A nanobody against a glyoxalase-family protein

A tryptophan sits in a loop near the start of the target chain, its broad aromatic ring right beside a positively charged arginine. The target is a glyoxalase/fosfomycin resistance/dioxygenase domain-containing protein from Lewinellaceae, and the binder was a 113-residue nanobody. Every structure and binding verdict here came from computation, and none from experiment.

Target sequence: MTESTINPAMATRWIEIPVSDFDRGKQFYEQVFQTDIEVIELGDLRMGTFKDSSVAICHHPQFYFPAKEGMIVYFKAAEDMEAMQNRVVAAGGEILIPWRVISPEQGSMALFLDSEGNRVGVRS

Starting nanobody: QVQLQESGGGLVQPGGSLRLSCAASGTGASIIAAGWYRQAPGKERELVASIMSNGLRAYAESVEGRFTISRDNVKNTLYLQMNSLKPEDTAMYYCRDWATKSWGQGTQVTVSS

Here is the predicted structure of the unmutated complex.
């Protein structure tokens, strides 16, 4: 038995990305990741869920605050990372670490700020 | 795949109460970030109550003060306590878990004398 086993208690279930300007955040992620975001609104909550994933952008004036410091989520890199990085900048983000090889064993990565000031990564 | 099953609907008089349940089952079943929707005949499905993973709750104005959403993480069940029911609350009620994008089959609530 040589296959790796993910501990079920450590499996990722749900990811929330805080945004301070919901429409700006939605436009950023739709443009950068070329996906549609379903909008869910009730009361002061505005949430946008990514198609085909358990990730959401979340806005609420009392509970969701973007931050540069803290946890970083790494998404799967695009096939054309030059194009993806151009979309990050065009959508109001900032490249922090341009697409680079980490090592033959670990693959490649990039790190950027989204339009809200969160650090977000991508990896091969 | 997570499966959601609503129950607890029925016929009730105006002013009455019902408690809806939404049980999650299947591999990795849980209720993480979820809401109750309703759909009356000829109308679009509307979100009426939500509960986020951190416990934040929100309600549509039409039901605020009358409906209470809650979650039991041991039973993997979402609840909607509906009090002071009105004829306009008549609808098919559905639960949805936004983390898994799952929908339930629905349970009918009918409020009439």
């Amino acid at each position: 038995m040589t296959e790796s086993t993910i501990n079920p208690a450590m499996a990722t279930r749900w990811i929330e990305i805080p945004v301070s300007d919901f429409d700006r955040g939605k436009q950023f992620y739709e443009q950068v990741f070329q996906t549609d975001i379903e909008v869910i609104e009730l009361g002061d909550l505005r949430m946008g869920t990514f198609k085909d994933s358990s990730v959401a952008i979340c806005h609420h004036p009392q509970f969701y605050f973007p931050a540069k410091e803290g946890m970083i989520v790494y998404f799967k890199a695009a096939e054309d990372m030059e194009a993806m990085q151009n979309r990050v900048v065009a959508a109001g983000g900032e490249i922090l670490i341009p697409w680079r090889v980490i090592s033959p064993e670990q693959g490649s990565m990039a790190l950027f700020l989204d339009s809200e000031g969160n650090r977000v990564g991508v990896r091969s | 795949q997570v499966q959601l099953q609503e129950s607890g609907g029925g016929l009730v008089q105006p002013g009455g109460s019902l408690r809806l349940s939404c049980a999650a089952s299947g591999t990795g079943a849980s209720i993480i970030a979820a809401g109750w929707y309703r759909q009356a005949p000829g109308k679009e499905r509307e979100l009426v109550a939500s509960i986020m993973s951190n416990g934040l709750r929100a309600y549509a104005e039409s039901v605020e003060g009358r409906f209470t959403i809650s979650r039991d993480n041991v039973k993997n069940t979402l609840y909607l306590q509906m009090n002071s029911l009105k004829p306009e609350d008549t609808a098919m009620y559905y639960c949805r878990d936004w983390a898994t994008k799952s929908w339930g089959q629905g349970t009918q609530v009918t409020v009439s004398s």

Numbering runs sequentially along each chain, without an antibody scheme. At the start, the binder's CDR1 loop lay against that pair, Arg13 and Trp14. CDR2 covered the target's Leu42, Leu45, Met47, His60 and Phe63, while CDR3 reached Trp14, Glu38 and Ile40. In each round a script edited the best design so far, called the parent.

When I31F, R57L and A99V were modeled in round one, the complex was essentially unaffected, and the parent stayed. Binder positions 31 and 57 had no steady target contact before or after. In CDR3, valine did what alanine had done, resting against the target's Trp14 and making a backbone hydrogen bond to its Ser54.

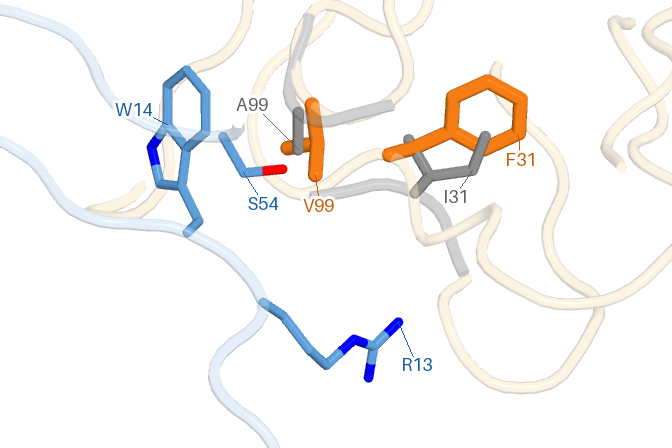
A99V and I31F near target Arg13, Trp14 and Ser54, with old side chains gray, new ones orange and target residues blue. The close-ups each come from a single predicted structure, whose polar contacts are dashed; a bond that most other predictions lack is treated as absent in the text.

For S50T, A58D and W98F in round two, the predicted verdict was favorable, and this design became the parent. In CDR2, serine had only grazed the target's Leu42 and Leu45, whereas threonine, with its extra methyl, settled against both. Binder Asp58 kept alanine's Leu42 contact and added a hydrogen bond to the target's Asp44 backbone. In CDR3, phenylalanine covered target Ile40 and Met47 as tryptophan had. Any of the three could have contributed.

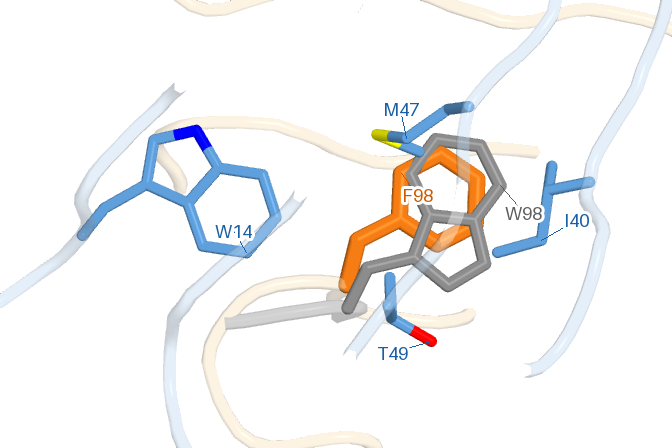
W98F beside target Trp14, Ile40, Met47 and Thr49.

After T50A and A99N in round three, the binder was predicted to hold on more loosely than the parent, and both edits were dropped. Binder Ala50 lost the target's Leu45 and scarcely reached Leu42. Asn99 stayed against target Trp14 and hydrogen-bonded to Ser54 and the Arg13 backbone, but those polar contacts apparently could not make up for the thinner hydrophobic packing.

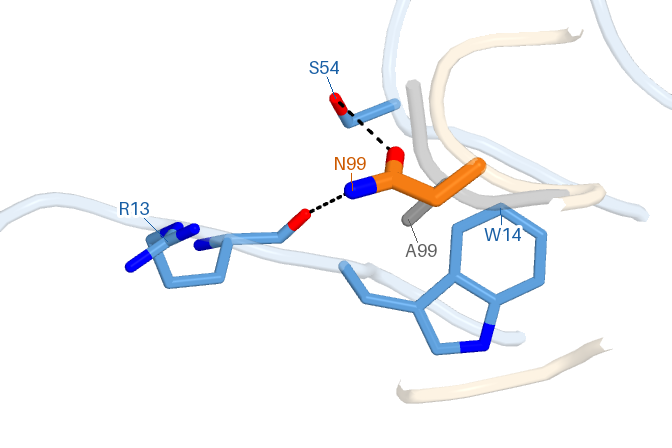
A99N beside target Arg13, Trp14 and Ser54.

Modeling G28V, I32T and S53D in round four left the complex about as stable, so the parent remained. Binder Val28 traded a backbone hydrogen bond to target Arg13 for packing, Thr32 lost isoleucine's hold on Arg13 and Trp14, and Asp53 replaced a hydrogen bond to target Glu16 with a nearby like charge. New contacts from binder Leu56 to Phe63 and Asp58 to Gly43 may have offset the losses.

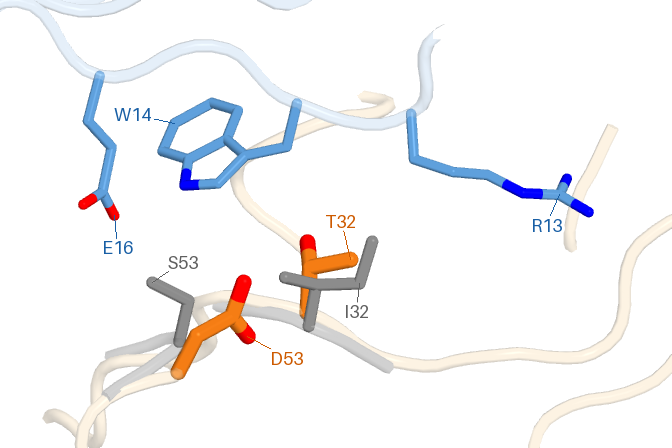
I32T and S53D near target Arg13, Trp14 and Glu16.

Round five brought M52R, L56G and A99M, and a strongly unfavorable prediction that ruled them out. Binder Met52 had lain against the target's Leu45 and Met47. Arginine gave up Met47 and reached His60, Phe63 and Tyr64, bringing a charge into largely hydrophobic surroundings. Gly56 lost leucine's contact with target His60, while Met99 touched Arg13 and Trp14 but lost the Ser54 bond. Binder Asp58 also lost its hydrogen bond, leaving several plausible causes.

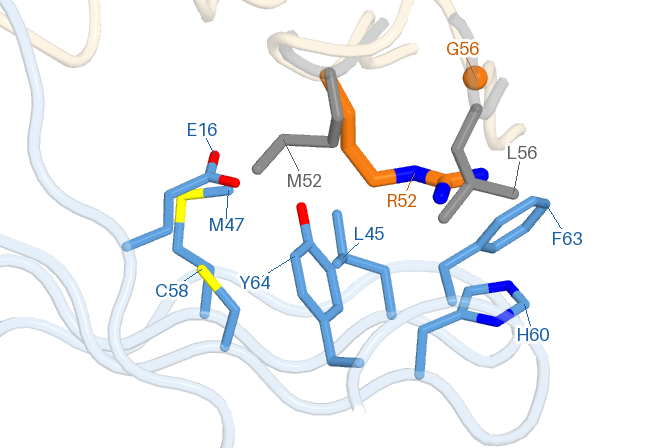
M52R and L56G near target Leu45, Met47, His60, Phe63 and Tyr64.

With I32D and Y59H in round six, the expected grip was about the same as the parent's, and neither was kept. Binder Asp32 exchanged isoleucine's packing against target Arg13 and Trp14 for a salt bridge to Arg13, perhaps an even trade. His59, like the tyrosine before it, only brushed the target.

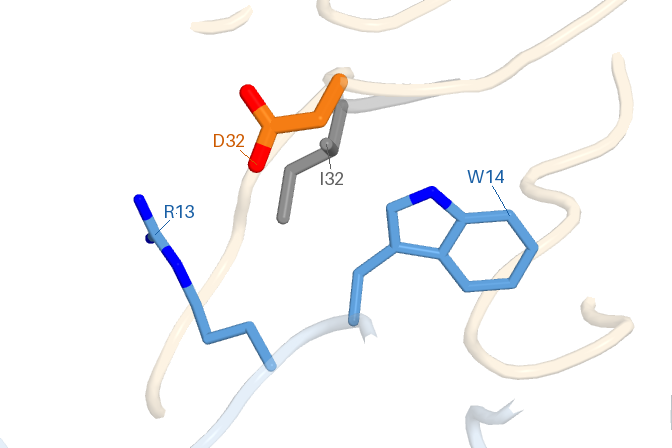
I32D beside target Arg13 and Trp14.

When T50M and A99N were modeled in round seven, stability hardly moved, and the parent stood. Binder Met50 kept both target leucines and added Ile40. Asn99 again touched Trp14 and bonded to Ser54, while binder Gly28 and Lys101 each lost a hydrogen bond. Round three shared A99N and fared worse, which suggests that position 50 benefits from enough nonpolar bulk to reach the leucines.

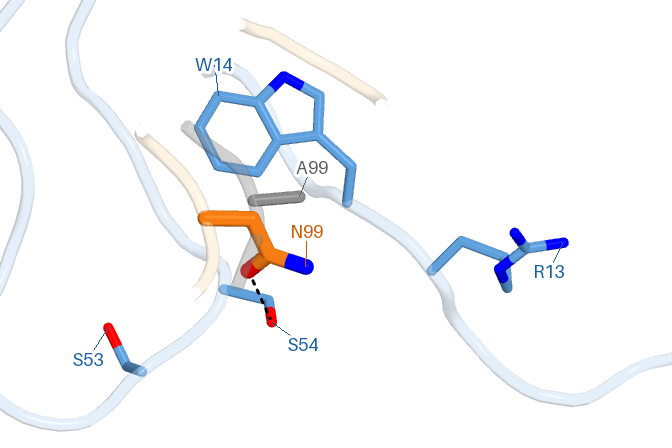
A99N beside target Arg13, Trp14, Ser53 and Ser54.

Looking at S53V, N54W and A99Y in round eight, the computed verdict was unfavorable, and they were discarded. Binder Val53 swapped its Glu16 hydrogen bond for contact with target Trp14. Trp54 kept asparagine's Phe63 contact and added packing and a hydrogen bond with Tyr64, while Tyr99 spread over the target's Trp14, Ser53 and Ser54. The bulk may have shifted the binder, since its Thr50 lost Leu45 and its Asp58 lost the Asp44 bond.

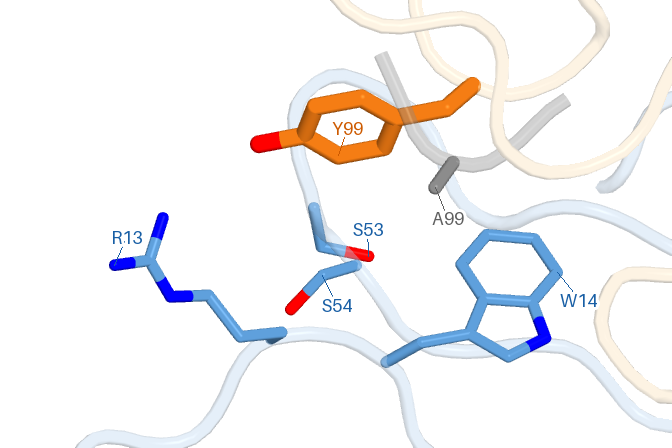
A99Y beside target Arg13, Trp14, Ser53 and Ser54.

After M52R, L56V and Y59A in round nine, the modeled hold was far looser, and the parent was retained. Binder Arg52 touched only target Leu45, Val56 moved from His60 to Phe63, and Ala59 remained peripheral. Binder Asn54 lost Phe63, and Asp58 its hydrogen bond. A second steep drop with Arg52 cast suspicion on it, though position 56 had shrunk both times too.

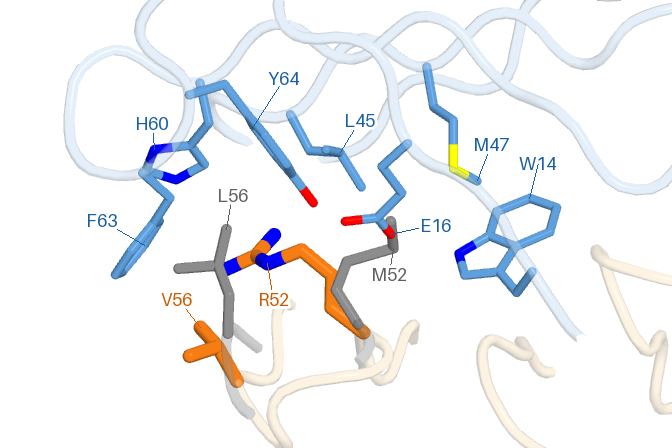
M52R and L56V near target Leu45, Met47, His60 and Phe63.

In round ten, L56I and A99V stabilized the modeled complex, making a new parent. Binder Ile56 kept leucine's contact with target His60 and added Gln62. Nearby, binder Asp58 gained a hydrogen bond to His60, though it also came close to the like charge of Asp44. Val99 stayed on Trp14 without the Ser54 bond. Since A99V had been part of a neutral round, isoleucine seemed the likelier contributor.

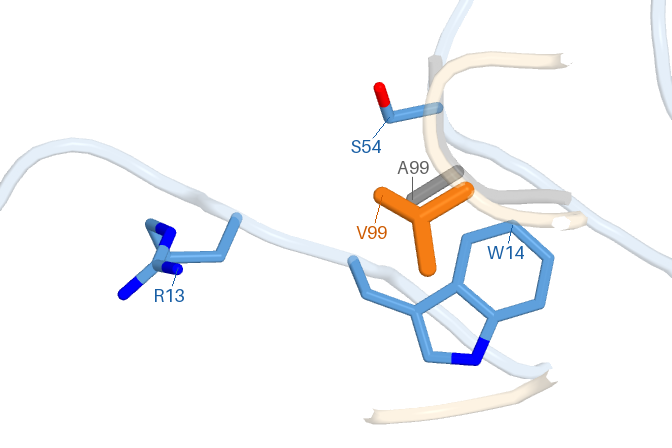
A99V beside target Arg13, Trp14 and Ser54.

For T50S, I56L and F98Y in round eleven, the predicted verdict was strongly unfavorable, and none was adopted. Binder Ser50 retreated to a faint touch on the target's leucines, Leu56 exchanged Gln62 for Phe63, and Asp58 lost both hydrogen bonds. Tyr98 kept target Ile40 and Met47 but brought a hydroxyl to that greasy patch, a possible additional cost.

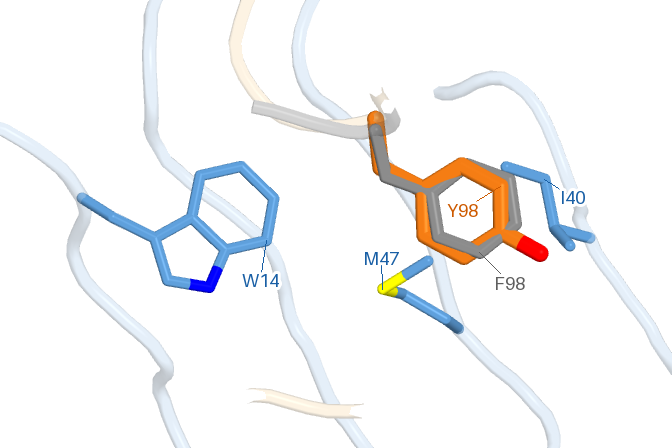
F98Y beside target Trp14, Ile40 and Met47.

After N54P and V99A in round twelve, the binder was expected to hold about as tightly as the parent, which stayed. Binder Pro54 met target Phe63 as asparagine had, and Ala99 kept Trp14 while regaining the Ser54 bond. Either small side chain appeared adequate at 99.

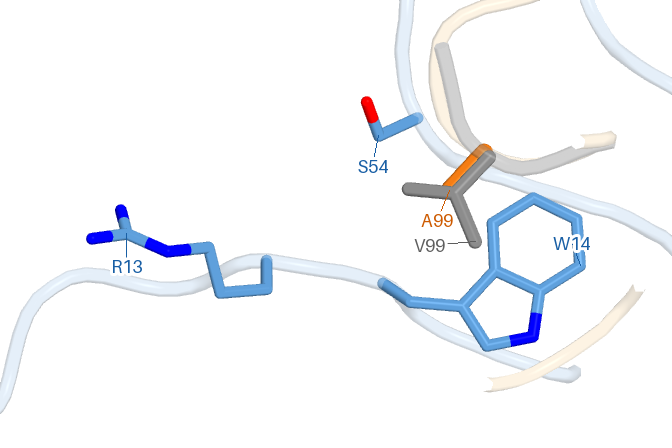
V99A beside target Arg13, Trp14 and Ser54.

When the CDR1 edits S30N, I31F and I32D were modeled in round thirteen, the complex was stabilized, and all were carried forward. Binder Asn30 leaned against target Arg13 where serine had hydrogen-bonded, and Phe31 made no steady contact. Asp32 gave up Trp14 for a salt bridge with Arg13. Binder Ile56 gained Phe63, while Gly28 and Ser53 lost hydrogen bonds. I31F and I32D had each appeared in neutral rounds, so the gain may have depended on Asn30, the combination or the newer parent.

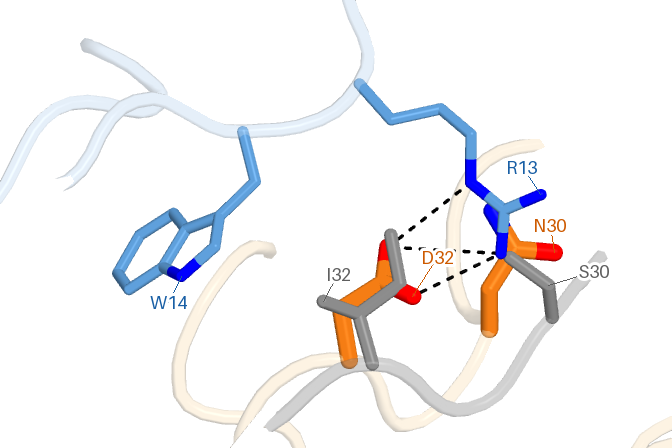
I32D and S30N beside target Arg13 and Trp14.

Round fourteen's N54D, I56P and D58R drew a strongly unfavorable prediction and were set aside. Binder Arg58 looked attractive, replacing a like-charge approach to target Asp44 with a salt bridge and touching Leu42, Leu45 and His60. But Asp54 lost Phe63, Pro56 lost His60, Thr50 lost Leu45, and Asp32's salt bridge broke. The scattered losses presumably outweighed the local gain.

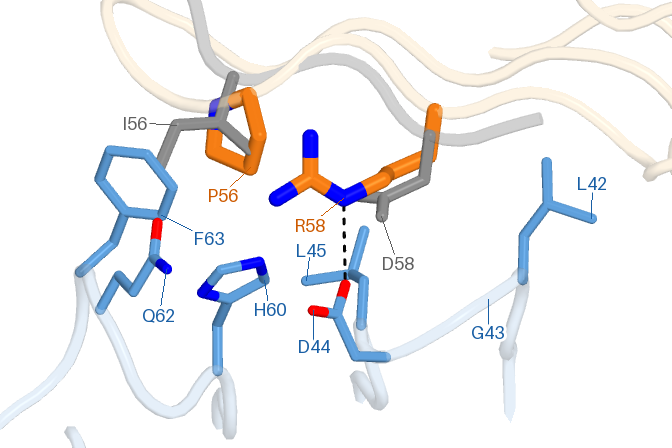
D58R and I56P near target Leu42, Asp44, Leu45, His60 and Phe63.

With T50R and I56T in round fifteen, the predicted hold was far looser, and the parent stayed. Binder Arg50 still contacted the target's leucines and even hydrogen-bonded to their backbones, but burying a charge there was probably costly. The smaller, polar Thr56 lost His60 and only skimmed Phe63. Binder Asn54 and Asp58 lost contacts too.

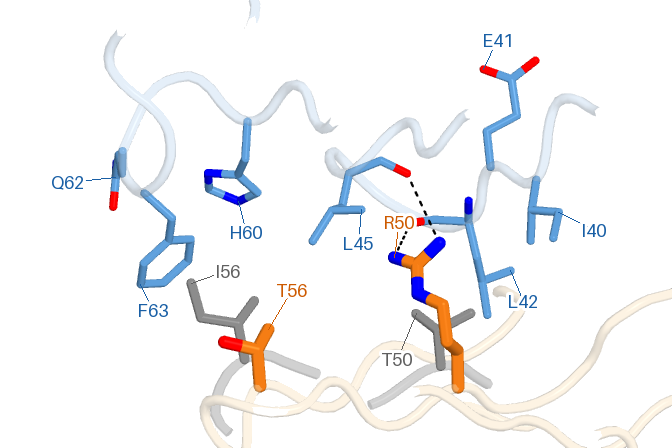
T50R and I56T near target Ile40, Leu42, Leu45, His60 and Phe63.

Modeling Y59W, F98L and V99P in round sixteen sharply destabilized the complex, so they were dropped. Binder Trp59 remained peripheral, Leu98 kept target Ile40 and Met47, and Pro99 kept Trp14 and added a backbone bond to Ser54. The contacts did not explain the drop, though losing an aromatic ring or constraining CDR3 might have mattered.

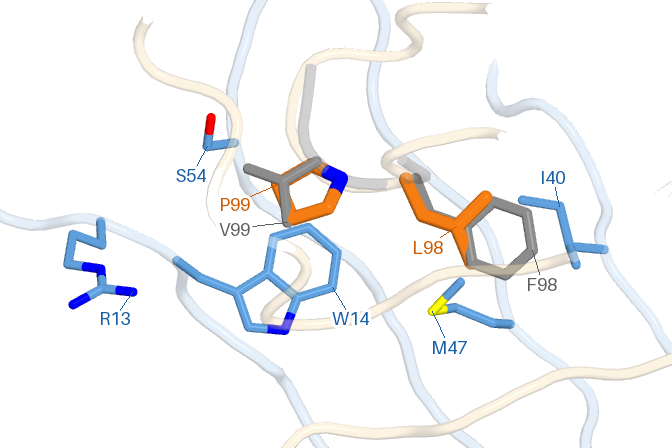
V99P and F98L near target Trp14, Ile40, Met47 and Ser54.

Looking at N30S and M52L in round seventeen, the computed verdict was unfavorable, and the parent remained. Binder Ser30 made only slight contact with target Arg13. Leu52 kept Leu45 but exchanged Met47 for Tyr64. Both replacements for Met52 had lost Met47, hinting that methionine's flexible, unbranched chain fitted that spot better.

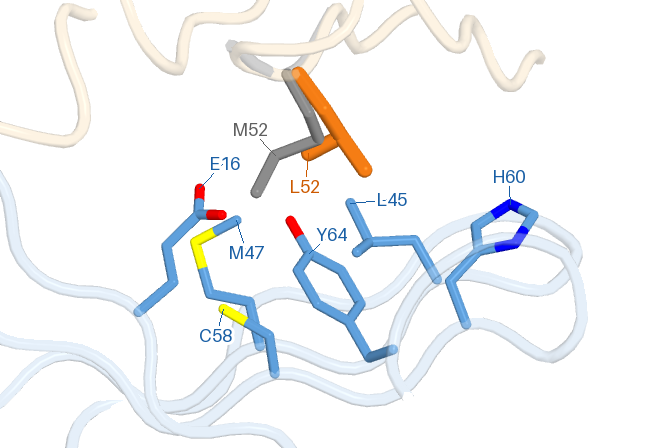
M52L near target Leu45, Met47, His60 and Tyr64.

After A33Y and V99S in round eighteen, the binder was predicted to hold far more loosely, and neither edit survived. In CDR1, Tyr33 extended alanine's Trp14 contact to target Met47 and Glu16, hydrogen-bonding to the latter. Ser99 kept Trp14. However, binder Asn30 and Asp32 both let go of Arg13, and Ile56 lost Phe63, as though the large ring had displaced its neighbors.

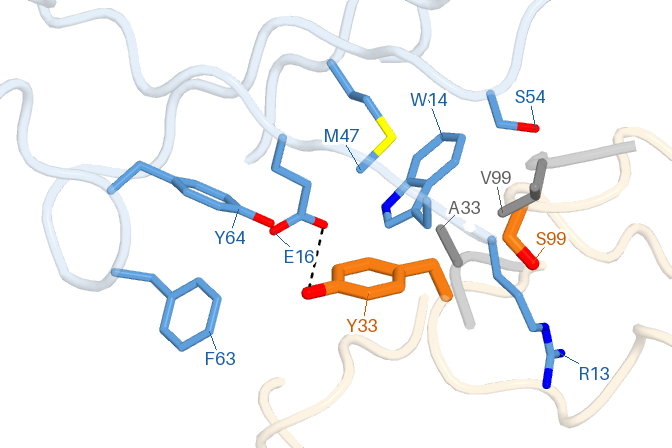
A33Y and V99S near target Arg13, Trp14, Glu16 and Met47.

When D32I, N54P and I56L were modeled in round nineteen, the complex was destabilized, and the parent stood. Binder Ile32 returned to target Trp14 at the expense of the Arg13 salt bridge, and Asn30 lost Arg13 as well. Pro54 and Leu56 kept their predecessors' contacts, making the loss of Arg13 the most visible explanation, though it was not isolated.

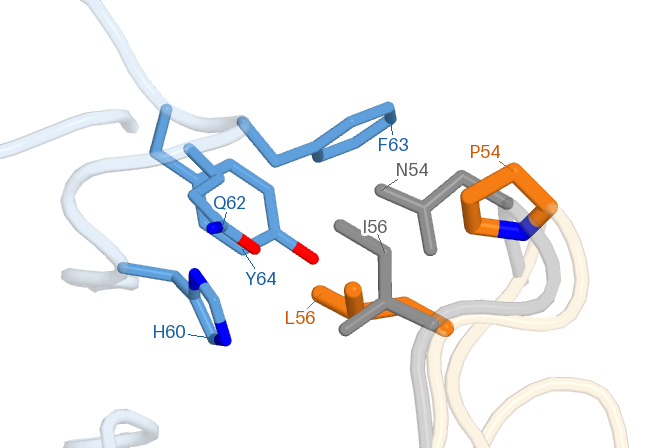
I56L and N54P near target His60, Gln62, Phe63 and Tyr64.

The best design was therefore the one from round thirteen, carrying S30N, I31F, I32D, S50T, L56I, A58D, W98F and A99V. It was predicted to bind far better than the starting nanobody, with a confidently modeled interface.

Final nanobody: QVQLQESGGGLVQPGGSLRLSCAASGTGANFDAAGWYRQAPGKERELVATIMSNGIRDYAESVEGRFTISRDNVKNTLYLQMNSLKPEDTAMYYCRDFVTKSWGQGTQVTVSS

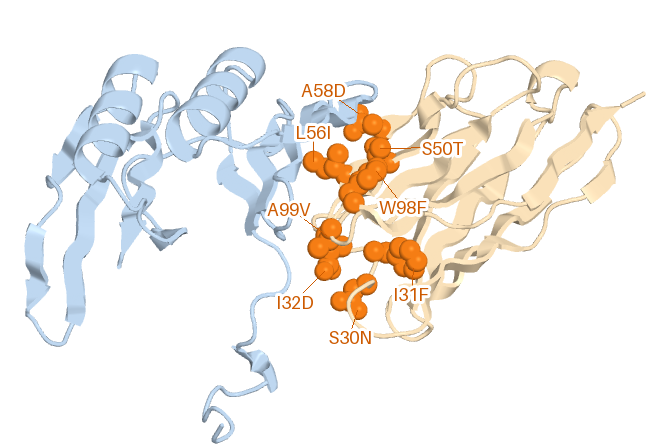
The final complex, with the target pale blue, the binder pale orange and side chains that differ from the start as orange spheres.

The predictions favor a binder that covers this target's hydrophobic strands with uncharged side chains: threonine or methionine at 50 against Leu42 and Leu45, methionine at 52 against Leu45 and Met47, and phenylalanine at 98 against Ile40 and Met47. They favor isoleucine at 56 beside the target's His60 and Phe63, and small residues at 33 and 99 against Trp14.

Around that core, the preferred design pairs binder Asn30 and Asp32 with target Arg13, and binder Asp58 with His60 and the Asp44 backbone. Binder Leu47 against Leu42, and Arg96 in a salt bridge with Glu38, were never varied. Most edits were tested in groups, so the warnings are inferences too: avoid arginine at 50 or 52, shrinking 50 or 56, and large rings that gain contacts locally while their neighbors lose them.